Interviewer: A phenylalanine on a helix marks this site on our target, a putative toxin-antitoxin system toxin component of the PIN family.

The target reads: MKVKILQIIIDTNVLISALRSQFGTSFRLLSLIGDSRFQTNLSVALVLEYEDVSKRPALNLQLTHQEIDDVLDFLCQTASLREIFYLWRPTLRDPKDDFVLELAVESNCDYIVTFNTKDFAEAEKFGIKAIKPNELLQIIGEIK

The starting nanobody reads: EVQLVESGGGLVQAGGSLRLSCVASGITIEDSRLAWYRQPPGNERDWVATIGRYYTSYADSVKGRFTVSRDNAKNTLYLQMNSLEPEDTATYYCWDITNGIWGQGTLVTVSS

Folding the sequences together gives this model.
């Protein structure tokens, strides 16, 4: 039986959780990026959100903008970068509210990794499941 | 080229059962994300069920009554419909999510 490479998207809240604490499952997931068991996927819109949110002073992440840029550069270098065509927007829900779901459909993703699983309930219609970071780690056998 | 051909529709009385088939060519059912949708007369197409690579999901209106499955040897997706109600009357379509390809549909009529 062949092991398939899981196609995933890391939602912004998981990135922020990883930047805030090295002791959680979000940090452990990000430290595994590059592992052959899964492939991350990004769009320009998601990268822009990563940058916008991670650089908000109110989050008090204790990281310089250069350190954040280094992380974002690493994420872009390791991910499959996907182009999202606007013709999807007229046939899907309002893309302003759901650009992560649009990316997931376009990239043929298996999982959206997020703490806000309820926000992605519609993903199941497309064969995509929203799961938390610990659930992904369990699926790939990294934790029990 | 990807093709999906539905069959098995027909007239059935309320409380009855029916099994729909969707025969695929140009894709391998085992590896595919596929869905059933239905379009009631005069209405928009509604989601019924999806079978993905790792799990299956159902609309609330059909949970417990409908079961989606696949037969990899026949490259065929099935929709087993039990306890049918007049509100289940619709044209049923299978959809290849990955390639954006729809079948032609099969009509199911549930009489009271």
């Amino acid at each position: 039986m062949k092991v398939k490479i899981l196609q995933i998207i890391i939602d912004t809240n998981v990135l922020i959780s990883a930047l805030r604490s090295q002791f959680g499952t979000s940090f452990r997931l990000l430290s595994l990026i590059g592992d052959s068991r899964f492939q991350t996927n990004l769009s320009v819109a998601l990268v822009l959100e990563y940058e916008d949110v991670s650089k908000r002073p109110a989050l008090n992440l204790q990281l310089t903008h250069q350190e954040i840029d280094d992380v974002l550069d690493f994420l872009c270098q390791t991910a499959s970068l996907r182009e999202i065509f606007y013709l999807w927007r007229p046939t899907l829900r309002d893309p302003k509210d759901d650009f992560v779901l649009e990316l997931a459909v376009e990239s043929n993703c298996d999982y959206i990794v997020t703490f806000n699983t309820k926000d992605f309930a519609e993903a199941e219609k497309f064969g995509i499941k929203a799961i938390k970071p610990n659930e992904l780690l369990q699926i790939i056998g990294e934790i029990k | 080229e990807v093709q999906l051909v539905e069959s098995g529709g027909g007239l059935v009385q309320a409380g009855g059962s029916l099994r729909l088939s969707c025969v695929a060519s140009g894709i391998t059912i085992e590896d595919s994300r596929l869905a059933w949708y239905r379009q009631p007369p005069g209405n928009e197409r509604d989601w019924v069920a999806t079978i993905g690579r790792y799990y299956t999901s159902y609309a609330d209106s059909v949970k417990g009554r409908f079961t989606v499955s696949r037969d990899n040897a026949k490259n065929t997706l099935y929709l087993q419909m039990n306890s049918l109600e007049p509100e289940d009357t619709a044209t049923y379509y299978c959809w290849d999510i990955t390639n954006g390809i729809w079948g032609q549909g099969t009509l199911v009529t549930v009489s009271s």

How do they meet?

Designer: All structures and binding changes here are computed, not measured. Numbering runs sequentially along each chain. Binder W95 and I97 rest on that phenylalanine, F126, while R33 hydrogen-bonds to its backbone. CDR2 spans target L6, D110 and E124 to K129. Each step mutates the best design so far, the template.

Interviewer: If the template acquires R33I+S57G, which way does binding move?

Designer: Downward, in the prediction. In CDR1, isoleucine still touches target N108 but loses arginine's hydrogen bonds to N108 and the F126 backbone. In CDR2, glycine nearly lets go of target E124, and the pose shifts.

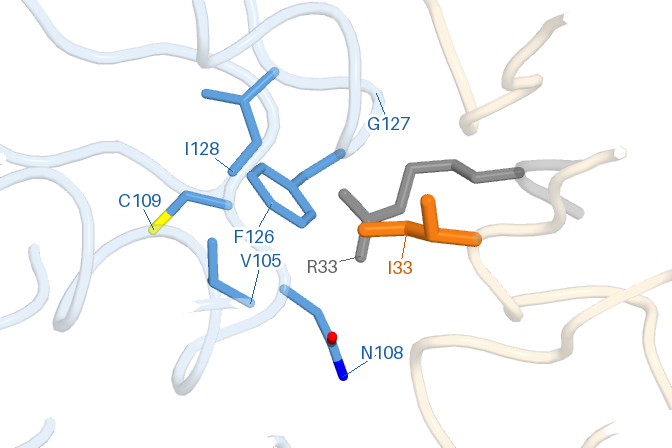
R33I near target N108, F126 and G127, with the old side chain gray, the new orange and target residues blue. These views use one predicted model apiece and draw its polar contacts as dashes; the text goes by what most predictions agree on, which may be fewer bonds.

Interviewer: True or false: Y54H+S57Q favors binding.

Designer: False; predicted binding falls sharply. These CDR2 positions lie against target L6, D110 and E124 in the template. The variant cannot be placed reliably, leaving the cause open.

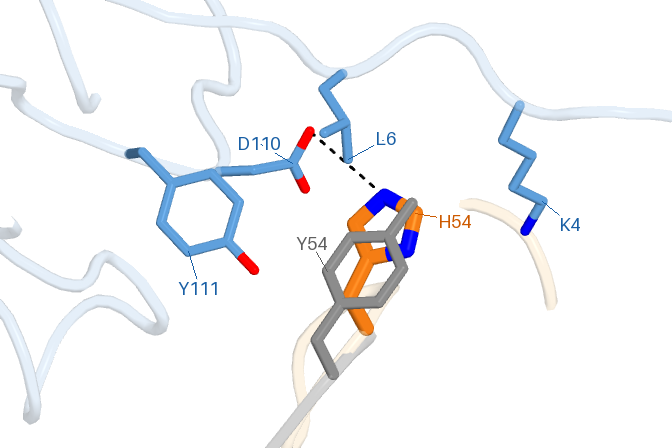
Y54H near target K4, L6, D110 and Y111.

Interviewer: Does Y54R+T98F bind less or more avidly?

Designer: About equally, as modelled, so the template stays. R54 keeps the packing, salt-bridges target D110 and bonds to the K4 backbone. In CDR3, F98 loses threonine's hydrogen bond to target N108, perhaps offsetting that.

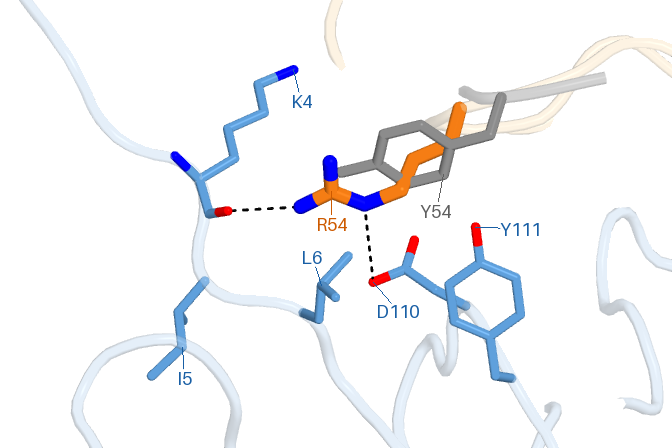
Y54R near target K4, L6 and D110.

Interviewer: Would one anticipate weaker binding from R33F+R53S+S57T?

Designer: Yes, far weaker is predicted, with no dependable pose. The mutations remove the arginines that bond to target N108 and pair with D110, though no single culprit is isolated.

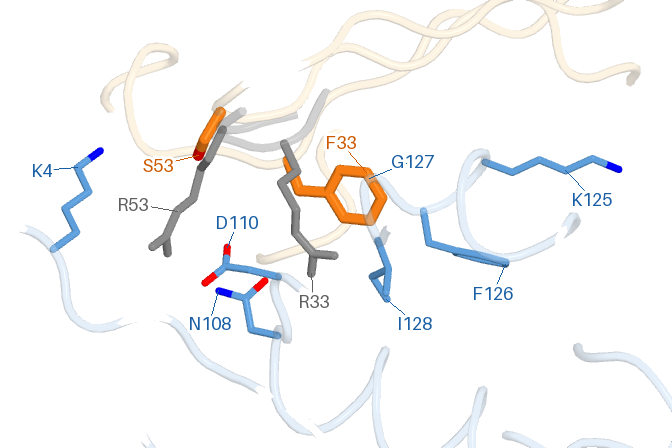
R33F+R53S laid onto the template's pose, near target N108, D110 and F126.

Interviewer: Does D31P+R33E+Y55F strengthen the hold?

Designer: No, the computed hold is much weaker and the placement uncertain. Proline cannot keep D31's salt bridge to target K4, and neither E33 nor F55 has a side-chain donor for the target's backbone. Any of these could matter.

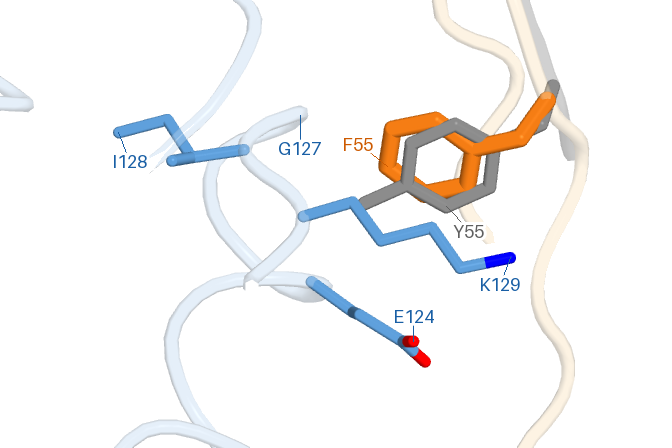
Y55F near target G127, I128 and K129.

Interviewer: Where would R33N+I97V move binding?

Designer: Probably nowhere; the prediction is flat and the template stays. Asparagine gives up target N108 but retains the F126 backbone bond, which may suffice. The smaller V97 still reaches target F126.

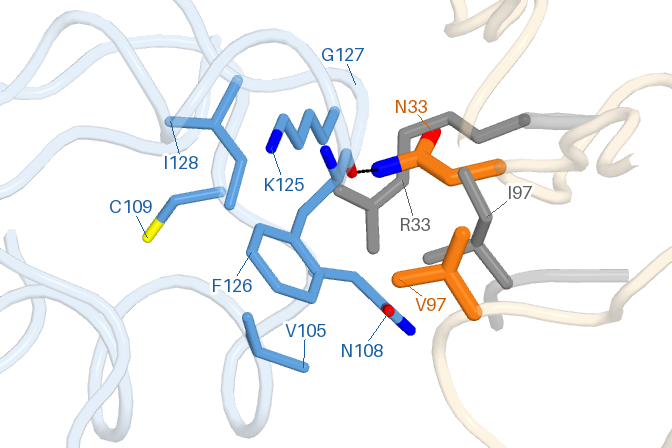
R33N+I97V near target N108, F126 and G127.

Interviewer: True or false: Y54F+G100R favors binding.

Designer: True, by prediction, and this becomes the template. F54 covers target L6 and D110 without the hydroxyl. In CDR3, where glycine has no steady partner, R100 pairs with target E106 and leans on W88, which binder W95 now touches too. That added reach plausibly helps, though the mutations come together.

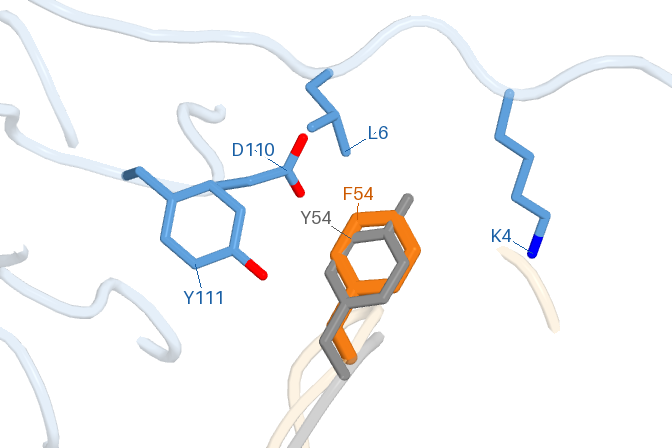
Y54F near target L6, D110 and Y111.

Interviewer: Is R33K+I97V less or more avid than the template?

Designer: More avid, as computed, and both carry forward. Lysine keeps arginine's backbone bonds to target C109 and F126 and adds G127; its compact charged tip may suit these carbonyls. V97 stays on target F126. The gain comes despite lost packing on target W88 and a lost bond from binder T98 to target N108.

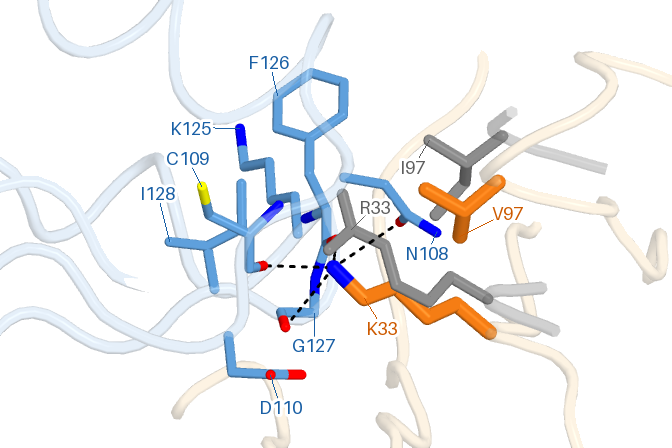
R33K+I97V near target N108, C109, F126 and G127.

Interviewer: Should we expect K33I+T50N to bind less well?

Designer: Yes, a large loss is predicted, with no trustworthy pose. Isoleucine cannot supply lysine's hydrogen bonds, and replacing T50 in CDR2 may disturb its packing and backbone bond at target K125.

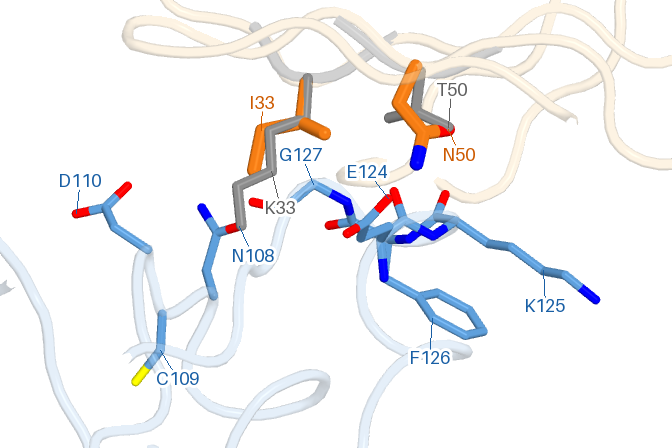
K33I+T50N laid onto the template's pose, near target N108, K125 and F126.

Interviewer: Does T98N+R100K tighten the grip?

Designer: No, modelled binding stays roughly level, so neither is kept. N98 bonds to target N108, which T98 now only grazes, but binder K33 stops packing there. K100 preserves the salt bridge to target E106, suggesting either positive side chain serves.

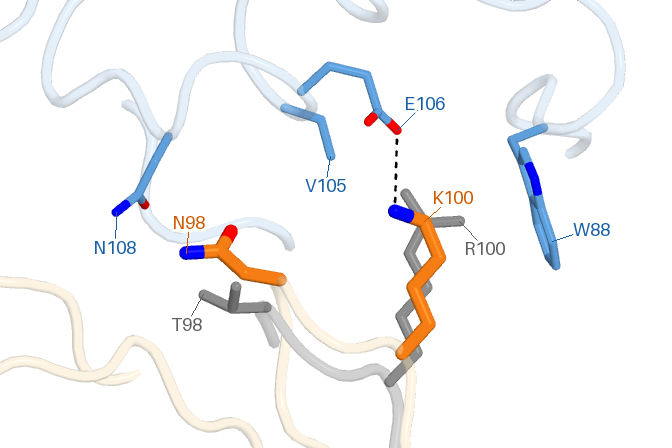
T98N+R100K near target W88, E106 and N108.

Interviewer: Suppose the template takes E30D+G52K+R100V. Which direction?

Designer: Steeply downward, by prediction, and the pose is unresolved. Valine cannot pair with target E106. Binder G52 just brushes target G127, so lysine might crowd that spot. Binder E30 has little contact to lose.

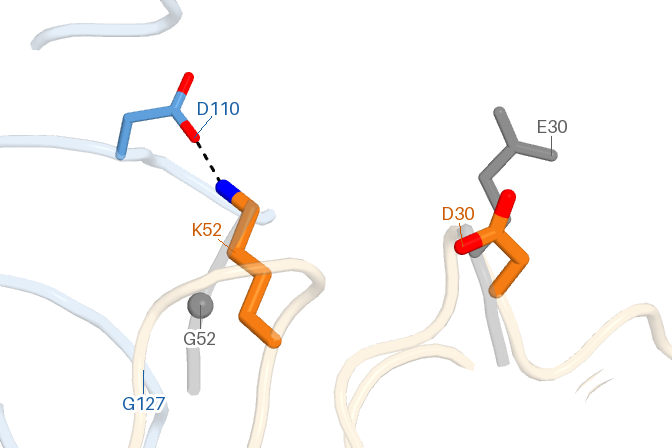
E30D+G52K with target D110 and G127.

Interviewer: True or false: T28Q+R53H+Y55F favors binding.

Designer: True, as modelled, making it the template. H53 replaces arginine's salt bridge to target D110 with a hydrogen bond and drops the I5 backbone bond. F55 sheds tyrosine's backbone bonds but still lies against target Y111, G127, I128 and K129. Binder position 28 has no steady contact either way. These contacts don't explain the gain.

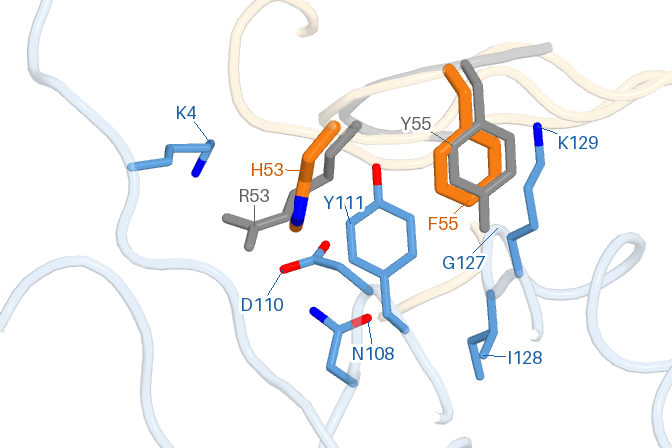
R53H+Y55F near target D110, Y111, I128 and K129.

Interviewer: Would E30D+F54N bind less or more avidly?

Designer: Much less, by prediction. The F54 ring covers target K4, L6 and D110, whereas asparagine merely skims Y111. Binder K33 also loses its bond to the target's F126 backbone. Position 30 stays off the interface, so the missing ring is the likelier cause.

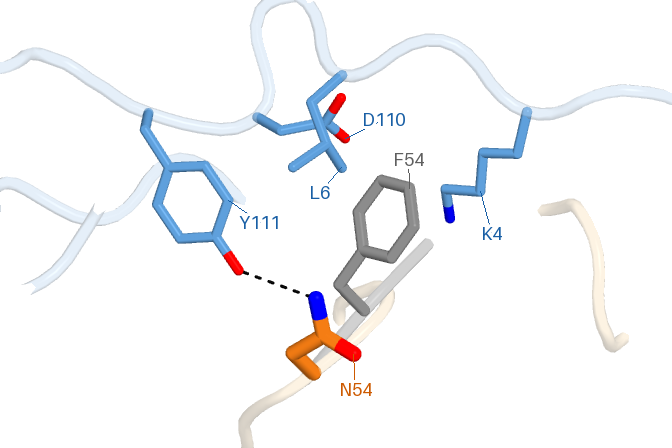
F54N near target K4, L6, D110 and Y111.

Interviewer: Would you anticipate weaker binding with T50G+R100F?

Designer: Yes, weaker binding is expected. Glycine abandons threonine's packing and backbone bond at target K125. R100 rests on target W88 in this template, while phenylalanine finds no lasting partner.

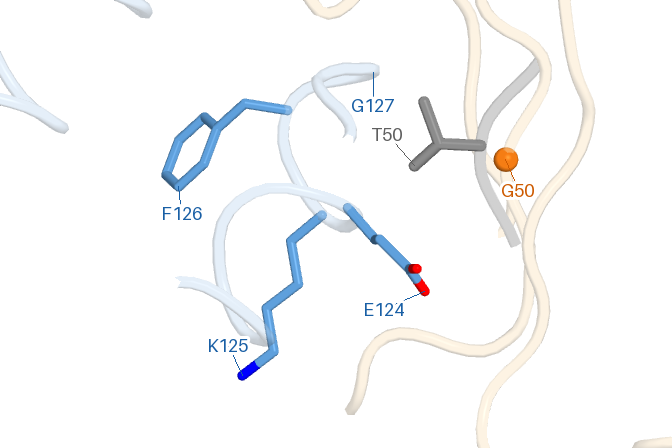
T50G near target E124, K125 and F126.

Interviewer: Does E30M+T50N+F54Y strengthen the hold?

Designer: No, the predicted hold weakens greatly. N50 touches target K125 without the backbone bond, and binder K33 and W95 lose their bond and packing, respectively, at target F126. Y54 keeps the ring's contacts, and M30 remains unengaged.

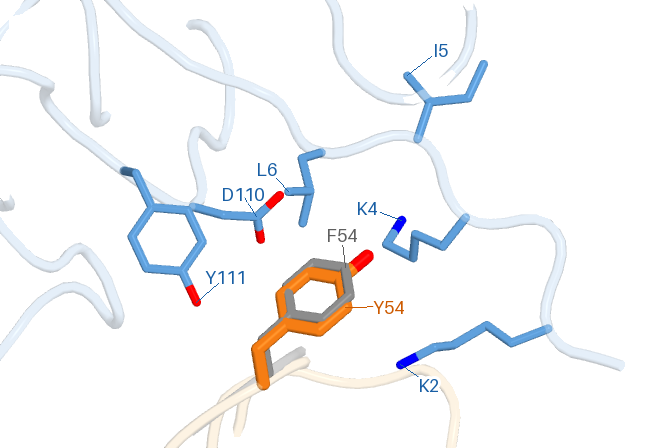
F54Y near target K4, L6, D110 and Y111.

Interviewer: With F54Y+S57N, which way does binding go?

Designer: It stays about flat in the prediction, and the template stands. Y54 packs as phenylalanine does. N57 trades serine's bond to target E124 for backbone bonds to E124 and I128. Tyrosine seems tolerated, which casts suspicion on T50N in the previous step.

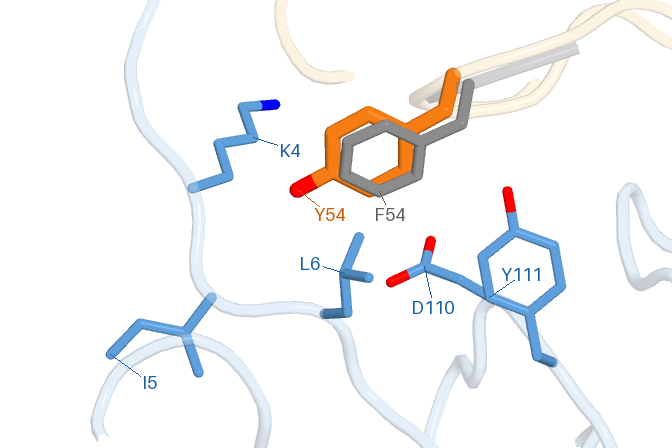
F54Y near target K4, I5, L6 and D110.

Interviewer: Which design comes out best overall?

Designer: The one carrying T28Q+R33K+R53H+Y54F+Y55F+I97V+G100R. It is predicted to bind far better than the start, with a confidently modelled interface.

Its sequence is: EVQLVESGGGLVQAGGSLRLSCVASGIQIEDSKLAWYRQPPGNERDWVATIGHFFTSYADSVKGRFTVSRDNAKNTLYLQMNSLEPEDTATYYCWDVTNRIWGQGTLVTVSS

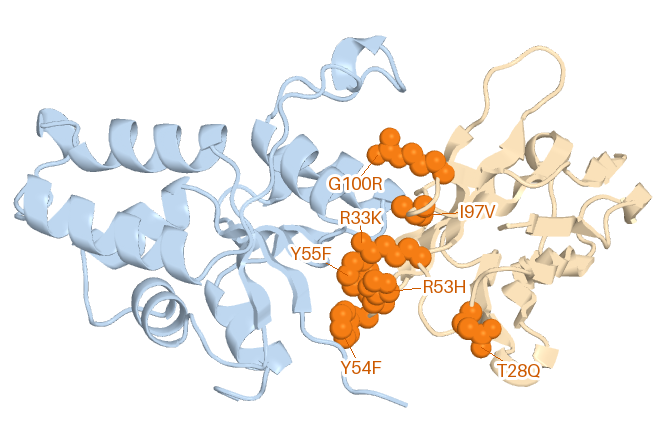
The whole final complex, target pale blue and binder pale orange, with side chains that differ from the start as orange spheres.

Interviewer: What does this target want from a binder?

Designer: The predictions favor a hydrogen-bond donor at binder position 33, lysine in the best design, facing the target's backbone at C109, F126 and G127. Nearby, hydrophobic W95 and valine or isoleucine at 97 cover target F126, while binder W47, T50 and a small polar residue at 57 hold target E124 and K125.

They also favor a polar partner for target D110 at 53, a large side chain such as phenylalanine or tyrosine at 54 over target L6, and an aromatic ring at 55 along target G127 to K129. A long, positive side chain at 100 can reach target W88 or E106.

Because the mutations come in groups, the warnings are inferences: avoid hydrophobic or acidic residues at 33, replacing T50, shrinking 54 to a small polar residue, or making 100 hydrophobic.